The target was a type II toxin-antitoxin system RelE/ParE family toxin from Pseudomonadota.

Target sequence: MSVFKTKLFHDWQKKEDIPDKSLCSAIDEMSRGLIDANLGGGLVKKRIARPGAGKSSGFRTLLATNKNDKWFFVYGFAKNDRDNIENQEIQALKKLAAVLLGMDVIAINKLLADKELKEICKYEK

Starting nanobody, numbered sequentially along the chain: QVQLVESGGGLVQAGGSLRLSCAASGNISSISSRGWYRQTPGSQRELVATILQFASADAGNTNYVDSVKGRFTISGDNAKNTVYLQMSSLKPEDTAVYYCNLLQPESGTMKFYFYWGQGTQVTVSS

Folding the sequences together gives this model.
Amino acid sequence: MSVFKTKLFHDWQKKEDIPDKSLCSAIDEMSRGLIDANLGGGLVKKRIARPGAGKSSGFRTLLATNKNDKWFFVYGFAKNDRDNIENQEIQALKKLAAVLLGMDVIAINKLLADKELKEICKYEK
Amino acid sequence: QVQLVESGGGLVQAGGSLRLSCAASGNISSISSRGWYRQTPGSQRELVATILQFASADAGNTNYVDSVKGRFTISGDNAKNTVYLQMSSLKPEDTAVYYCNLLQPESGTMKFYFYWGQGTQVTVSS
Repeated sequence: MSVFKTKLFHDWQKKEDIPDKSLCSAIDEMSRGLIDANLGGGLVKKRIARPGAGKSSGFRTLLATNKNDKWFFVYGFAKNDRDNIENQEIQALKKLAAVLLGMDVIAINKLLADKELKEICKYEK
Repeated sequence: QVQLVESGGGLVQAGGSLRLSCAASGNISSISSRGWYRQTPGSQRELVATILQFASADAGNTNYVDSVKGRFTISGDNAKNTVYLQMSSLKPEDTAVYYCNLLQPESGTMKFYFYWGQGTQVTVSS
């Protein structure tokens, strides 16, 4: 199972001080079927709890996934910054999901080398 | 701040060809949807073609309005931040002002915004 994040997501994640551990916990949940919404086109929505406060912060993340071996974090927002994602944003992210899920290993490795993708959740035995 | 500059419009006979260019400058996101719209007097702008650009990927997703499928091709040159519309087999009904646009996220809010060029006139005479 391979988990990636786009540069756009990474920059937002760092701004919001969300640790990779929280993202990897969300992947574990989603791999067991715990997805908050299926938006179609390989795009899914998952809430991320805010660490350290003991309260849910209302972070929302969007992922491109085949719900198997490929998971790409592509977008995120805090509920305090906005209530909803607009339809034209969803349509753009669905197009991105189609590109990402259609990539072969050579294309993925090129984006990793160019730092447009980062791999996370690399488990050890 | 993003600026878009169109070029390549003009007058052409029916059955002819034109290539429109849209150069983008400013803060361009690694993800953007680039497109061409057209407008005739008294009508709203209509979508003609779109292409998704993501980093250096040439495998961008494209879409076309039915009336131009097989005649128009949208493509990108990421090195020049430029998108092209190759128009072939032009018809008088393709006469319009053609606008390029760019849709990308704003860094602070992650909200997507449209940016528009000034437009370039395409006139197809019968």

All structures and binding effects described here were computed rather than measured.

## Step 1: S30D

With S30D engineered into the starting binder, the target was predicted to find it a much looser partner. Ser30, in the binder's CDR1, had formed a hydrogen bond with Glu116 in a target loop. The variant could not be placed on the target with confidence, so its contacts were unknown. A serine hydroxyl can donate a hydrogen bond to glutamate, whereas aspartate brings a second negative charge, making repulsion a plausible cause. The starting binder remained the template, the design on which the next edit was made.

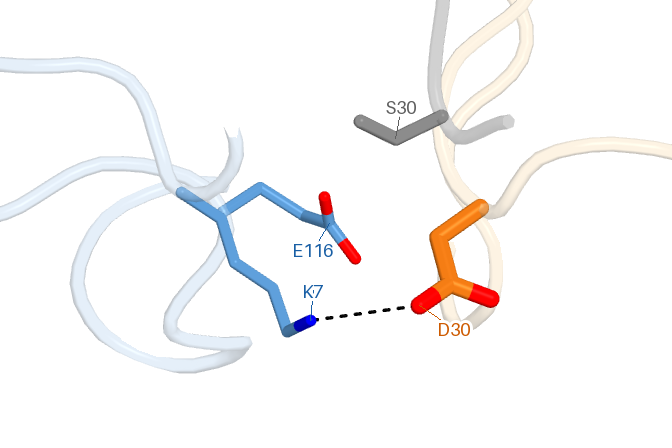
S30D near target Lys7 and Glu116, with the old side chain in gray, the new one in orange and target residues in blue. Each close-up shows one of several predicted models, with close polar atoms joined by dashes; the text goes by what most predictions agree on, which may be fewer bonds.

## Step 2: A55I

When A55I was made, predicted recognition of the target deteriorated. The binder's Ala55, in CDR2, had rested against the same target residue, Glu116, and the isoleucine variant gave no reliable pose. A branched side chain may have needed more room than was available where a single methyl group had fitted. Alanine was kept.

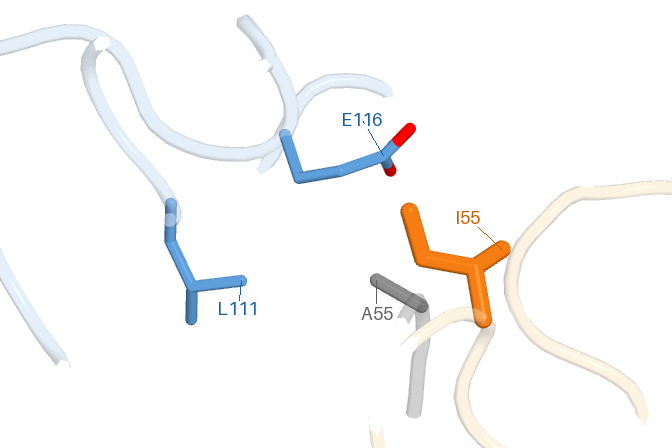
A55I beside target Leu111 and Glu116.

## Step 3: A55W and K111H

The modelled interaction between the target and the A55W, K111H variant suffered greatly. Besides the contact from Ala55 to target Glu116, the template had a salt bridge from Lys111 in CDR3 to target Glu86. No dependable complex emerged after the edits. Tryptophan could have crowded position 55, and histidine, shorter than lysine and mostly uncharged, would be a poor salt-bridge partner. The two effects could not be separated, and both edits were dropped.

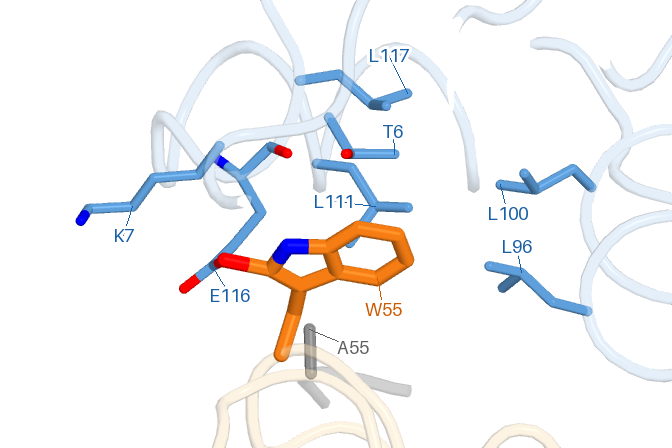
A55W among target residues including Leu96, Leu100, Leu111 and Glu116.

## Step 4: T50R and K111I

Relative to the template, T50R with K111I was predicted to be highly detrimental to binding. The binder's Thr50, in CDR2, had hydrogen-bonded to Lys95 on a target helix. Arginine would put a long, positive side chain near that lysine, while isoleucine at binder position 111 could not pair with target Glu86. Either might have mattered, but the variant's pose was too uncertain to tell. The template was unchanged.

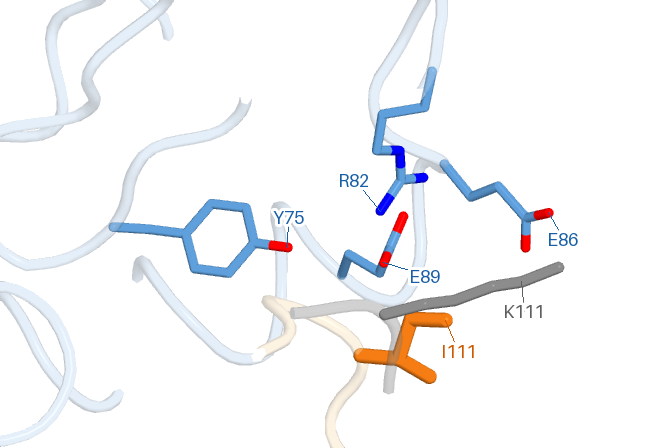
K111I with target Tyr75, Arg82, Glu86 and Glu89.

## Step 5: F114W

For the binder in complex with the target, F114W was roughly neutral in predicted affinity. Phe114, in CDR3, had lain against Gln88 on a target helix, whereas tryptophan made no consistent contact with the target. Since losing this packing cost so little, the phenylalanine ring had probably contributed little to begin with. The edit was not adopted.

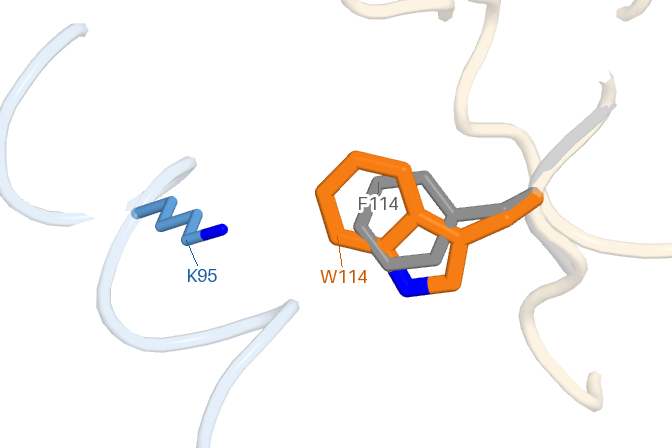
F114W and target Lys95, with the old binder laid onto the new pose.

## Step 6: K111R and F114N

Once K111R and F114N were introduced, the target was predicted to find the binder a much tighter partner. Asn114 formed a hydrogen bond with target Gln88, where phenylalanine had only packed, and the binder's Leu103 also came to rest on Gln88. Two amides are natural partners because each can donate and accept hydrogen bonds.

Arg111 gave up the lysine's salt bridge to target Glu86 and lay against Arg82 in a target loop. This brought like charges together, although the flat guanidinium groups of arginines can stack, which may have offset the repulsion. Neither edit was tested alone, so the gain belonged to the pair. Both entered the template.

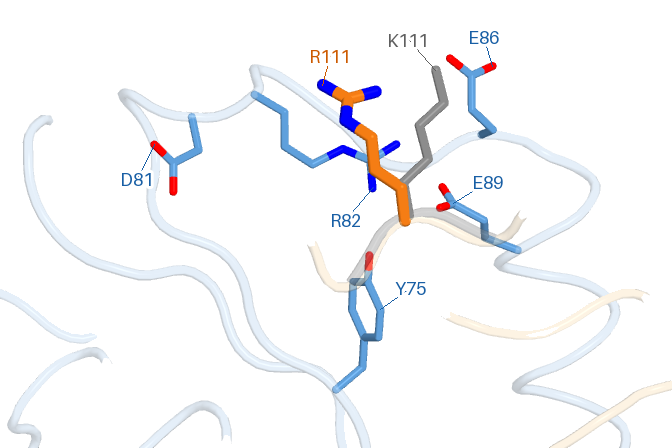
K111R with target Tyr75, Asp81, Arg82, Glu86 and Glu89.

## Step 7: A55Y and M110D

With A55Y and M110D in place, computed recognition of the target deteriorated sharply. The binder's Met110, in CDR3, had nestled against target Leu8, Trp12 and Tyr75, and its backbone had hydrogen-bonded to Tyr75. The variant yielded no trustworthy pose. Aspartate would be costly to bury in such nonpolar surroundings, and tyrosine again added bulk where Ala55 had met target Glu116. Either could explain the loss, and neither was retained.

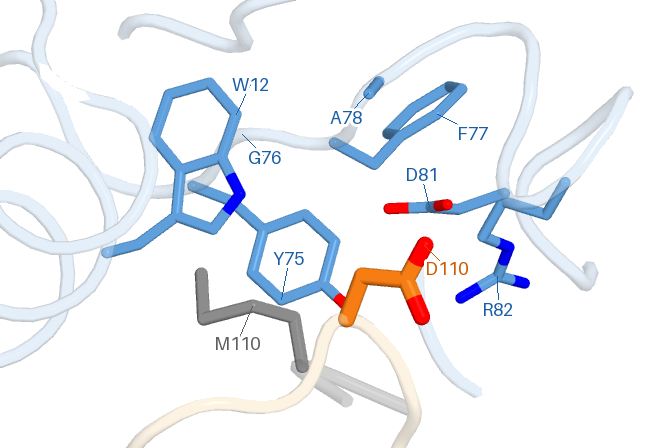
M110D with target residues including Trp12, Tyr75, Gly76 and Arg82.

## Step 8: I31W and L52F

The predicted interaction between the target and the I31W, L52F variant suffered badly. In CDR1, Ile31 had touched target Leu8 and Leu96. Tryptophan left Leu8 but spread across Thr6, Leu96, Leu100, Glu116 and Leu117, adding a hydrogen bond to Glu116. In CDR2, Phe52 met the same target residues as leucine had: Lys95, Leu96 and Val99.

Nearby, however, target Lys95 lost its hydrogen bond to binder Thr50 and its packing against the framework residue Asn61. The larger rings may have disturbed the fit of their neighbours, so that broader contact did not make a better design. The template stood.

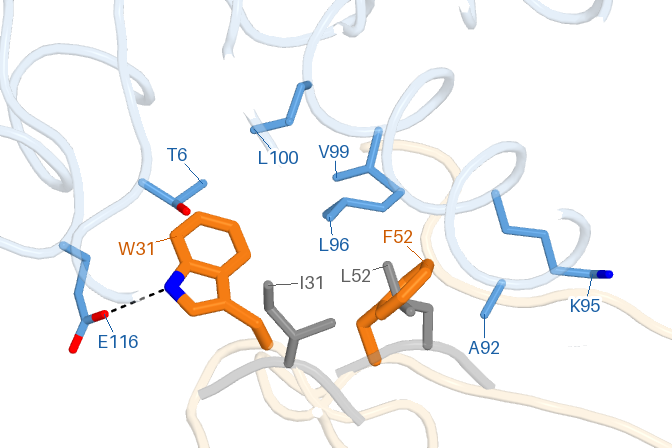
I31W and L52F with target residues including Thr6, Lys95, Leu96, Val99 and Glu116.

## Step 9: L103R and P105L

Compared with the template, L103R with P105L was predicted to be detrimental to binding. Both positions lay in CDR3. Leu103 had packed against target Gln88, but arginine only grazed Gln88 and Glu89. Leu105 kept the proline's contact with target Leu8 and added Tyr75.

Meanwhile, binder Met110 lost target Leu8, Phe112 lost Tyr75, and Asn114 lost its hydrogen bond to Gln88. Proline restricts the backbone, so its removal may have reshaped the loop, though the arginine could also have been responsible. Both edits were set aside.

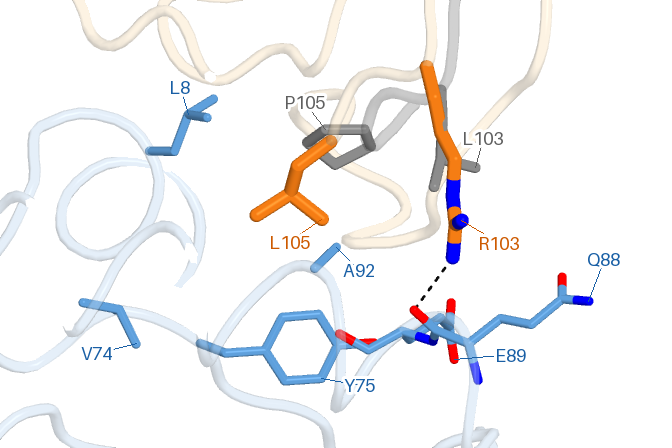
L103R and P105L with target residues including Leu8, Tyr75, Gln88 and Glu89.

## Step 10: A57V

In the modelled complex, A57V was an affinity-enhancing change. The binder's Ala57, in CDR2, had made no lasting contact, whereas valine reached Val99 and Leu111 in the target's helices. This modest increase in size probably covered nonpolar surface that alanine had left open. Elsewhere, binder Met110 gained contacts with target Phe9 and Gly76. A57V was carried forward.

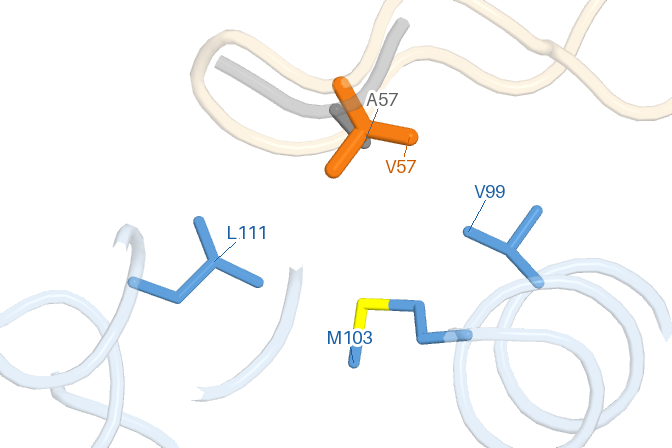
A57V with target Val99, Met103 and Leu111.

## Step 11: S30D

When S30D was engineered into the current template, the target was predicted to find it a looser partner. This time the contacts could be examined. The hydrogen bond from binder Ser30 to target Glu116 was gone, and Asp30 sat close to that glutamate's negative charge, supporting the repulsion suggested in step 1. Binder Met110 also lost its contacts with target Phe9 and Gly76. Serine stayed.

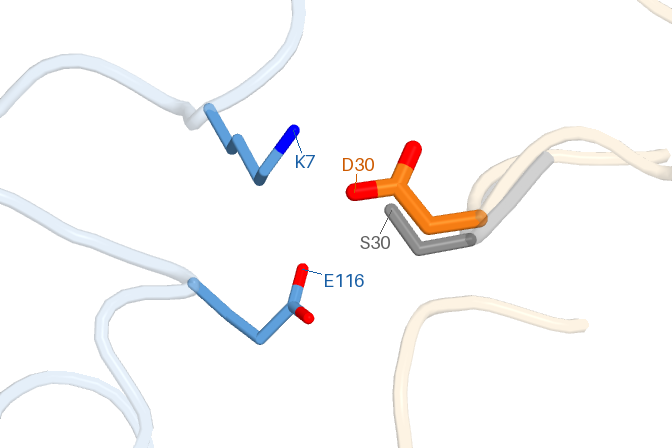
S30D next to target Lys7 and Glu116.

## Step 12: L52F and F112L

On making L52F and F112L, predicted recognition of the target deteriorated. The binder's Phe112, in CDR3, had bridged Tyr75 on a target strand and Glu89, Ala92 and Leu93 on a helix. Leucine kept the backbone hydrogen bond to Glu89 but packed against that residue alone, suggesting that it was too small to fill the site.

Phe52 added target Val99 to the leucine's contacts with Lys95 and Leu96. As in step 8, though, the hydrogen bond from binder Thr50 to Lys95 disappeared, which pointed to Phe52 as the likely cause of that particular loss. Neither edit was kept.

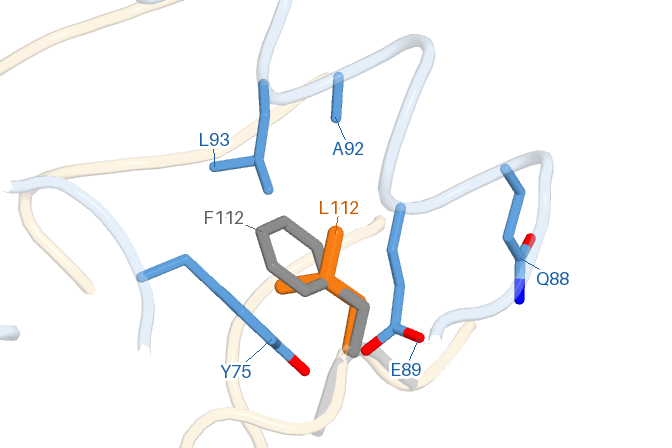
F112L with target Tyr75, Gln88, Glu89, Ala92 and Leu93.

## Step 13: G108D

The computed interaction between the target and the G108D variant benefited. Gly108, in CDR3, had only brushed target Trp12 and Lys15, and aspartate likewise barely reached Lys15. Binder Met110 even lost its contacts with target Phe9 and Gly76, so the contacts did not explain the gain. Longer-range attraction to the lysine or a less flexible loop was possible. G108D joined the template.

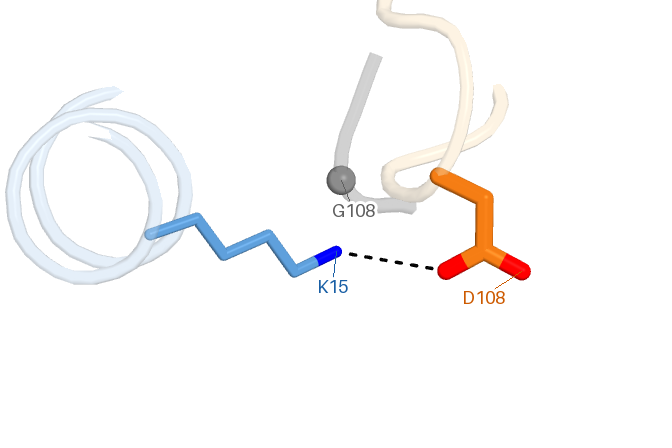
G108D near target Lys15.

## Step 14: P105E

Against this template, P105E was predicted to be highly detrimental to binding. The binder's Pro105 had sat against target Leu8, and with glutamate no convincing pose was found. The edit both removed a backbone constraint and offered a charge to a nonpolar partner, either of which could have hurt. Proline was retained.

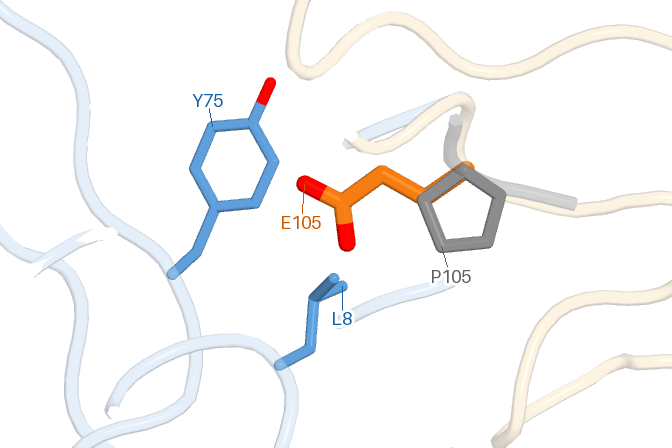
P105E with target Leu8 and Tyr75.

## Step 15: S30A and L103K

For the bound nanobody, S30A with L103K was predicted to be a strongly affinity-reducing change. Lacking a hydroxyl, Ala30 lost the hydrogen bond to target Glu116 and scarcely touched it. Lys103, like the earlier arginine, made only glancing contact with target Gln88, where leucine had packed. A new contact between binder Ala59 and target Val99 evidently did not compensate. The cost could not be divided between the edits, and both were discarded.

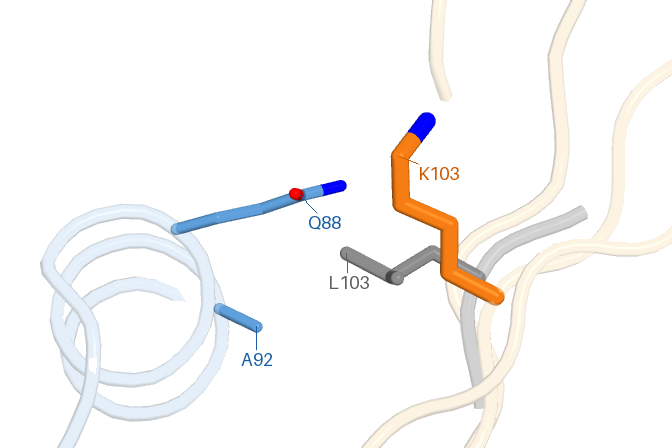
L103K with target Gln88 and Ala92.

## Step 16: S30N

With S30N built into the binder, the target was predicted to find it a looser partner. Yet Asn30 preserved the serine's hydrogen bond to target Glu116 and also packed against it, while binder Leu52 gained target Val99. These contacts did not account for the decline. Charge repulsion could not be the whole story at position 30, and serine's small size may also have mattered. The template kept Ser30.

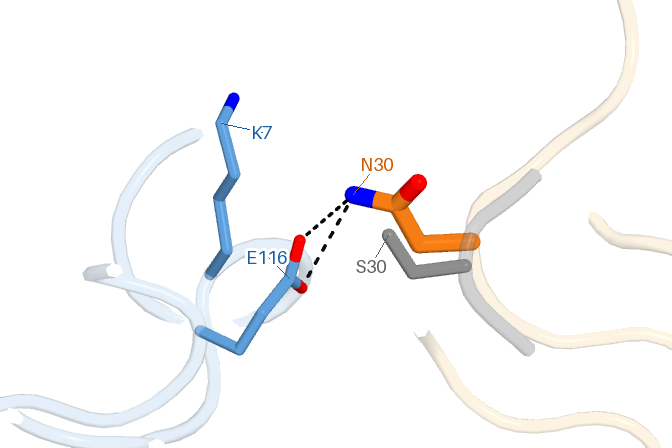
S30N beside target Lys7 and Glu116.

## Step 17: L103R and P105I

When L103R and P105I were made, modelled recognition of the target deteriorated. Arg103 lost the leucine's packing on target Gln88 and found no stable partner. Ile105, like leucine in step 9, touched target Tyr75 as well as the proline's partner, Leu8.

Contacts also shifted in the other binder loops. Ser30 gained target Lys7, Ile31 exchanged Leu8 for Thr6, and Ser56 gained packing on Asp114, while Leu52 lost Lys95 and Ala55 lost Glu116. This suggested that the binder had settled differently, through either edit or both. The template was left as it was.

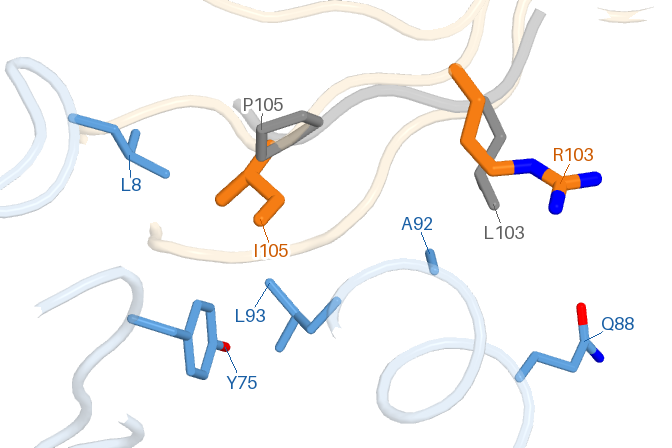
L103R and P105I with target residues including Leu8, Tyr75 and Gln88.

## What the target wanted from a binder

The best design was the template from step 13, carrying A57V, G108D, K111R and F114N. It was predicted to bind far better than the starting nanobody, with a confidently modelled interface.

Final sequence: QVQLVESGGGLVQAGGSLRLSCAASGNISSISSRGWYRQTPGSQRELVATILQFASVDAGNTNYVDSVKGRFTISGDNAKNTVYLQMSSLKPEDTAVYYCNLLQPESDTMRFYNYWGQGTQVTVSS

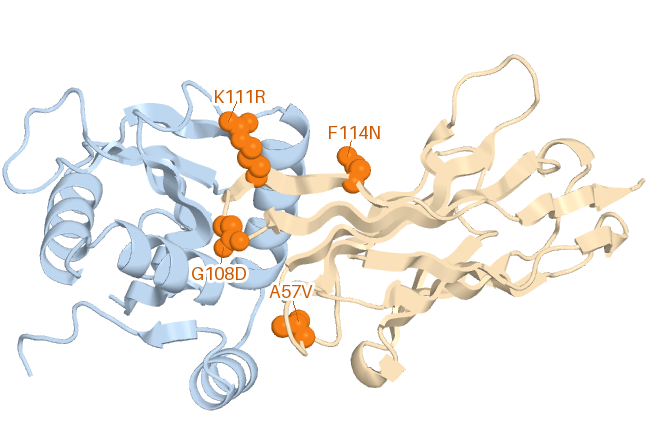
The final complex, with the target in pale blue, the binder in pale orange and the side chains that differ from the start as orange spheres.

The predictions favored nonpolar side chains of well-matched size on two target surfaces. Around target Leu96, Leu100 and Leu111, these were the binder's Ile31, Leu52, Phe54 and Val57. Across target Leu8, Trp12, Tyr75, Ala92 and Leu93, they were Pro105, the flexible Met110 and the aromatic Phe112, with the last two also making backbone hydrogen bonds.

At the polar sites, the predictions favored small neutral partners: binder Ser30 for target Glu116, Thr50 for Lys95, and Asn114 for Gln88, with Leu103 packed alongside. Arg111 beside target Arg82 was supported only together with Asn114. Asp108 near target Lys15 helped for reasons that remained unclear.

The predictions argued against replacing binder Ser30, enlarging Ala55 or putting a charge in place of Pro105. Designs also fared worse with aromatic rings at binder positions 31 and 52, positive charges at 50 and 103, aspartate at 110 or leucine at 112, although those edits were tested only in pairs. Added contacts were an unreliable guide, since several variants gained some and still lost predicted affinity.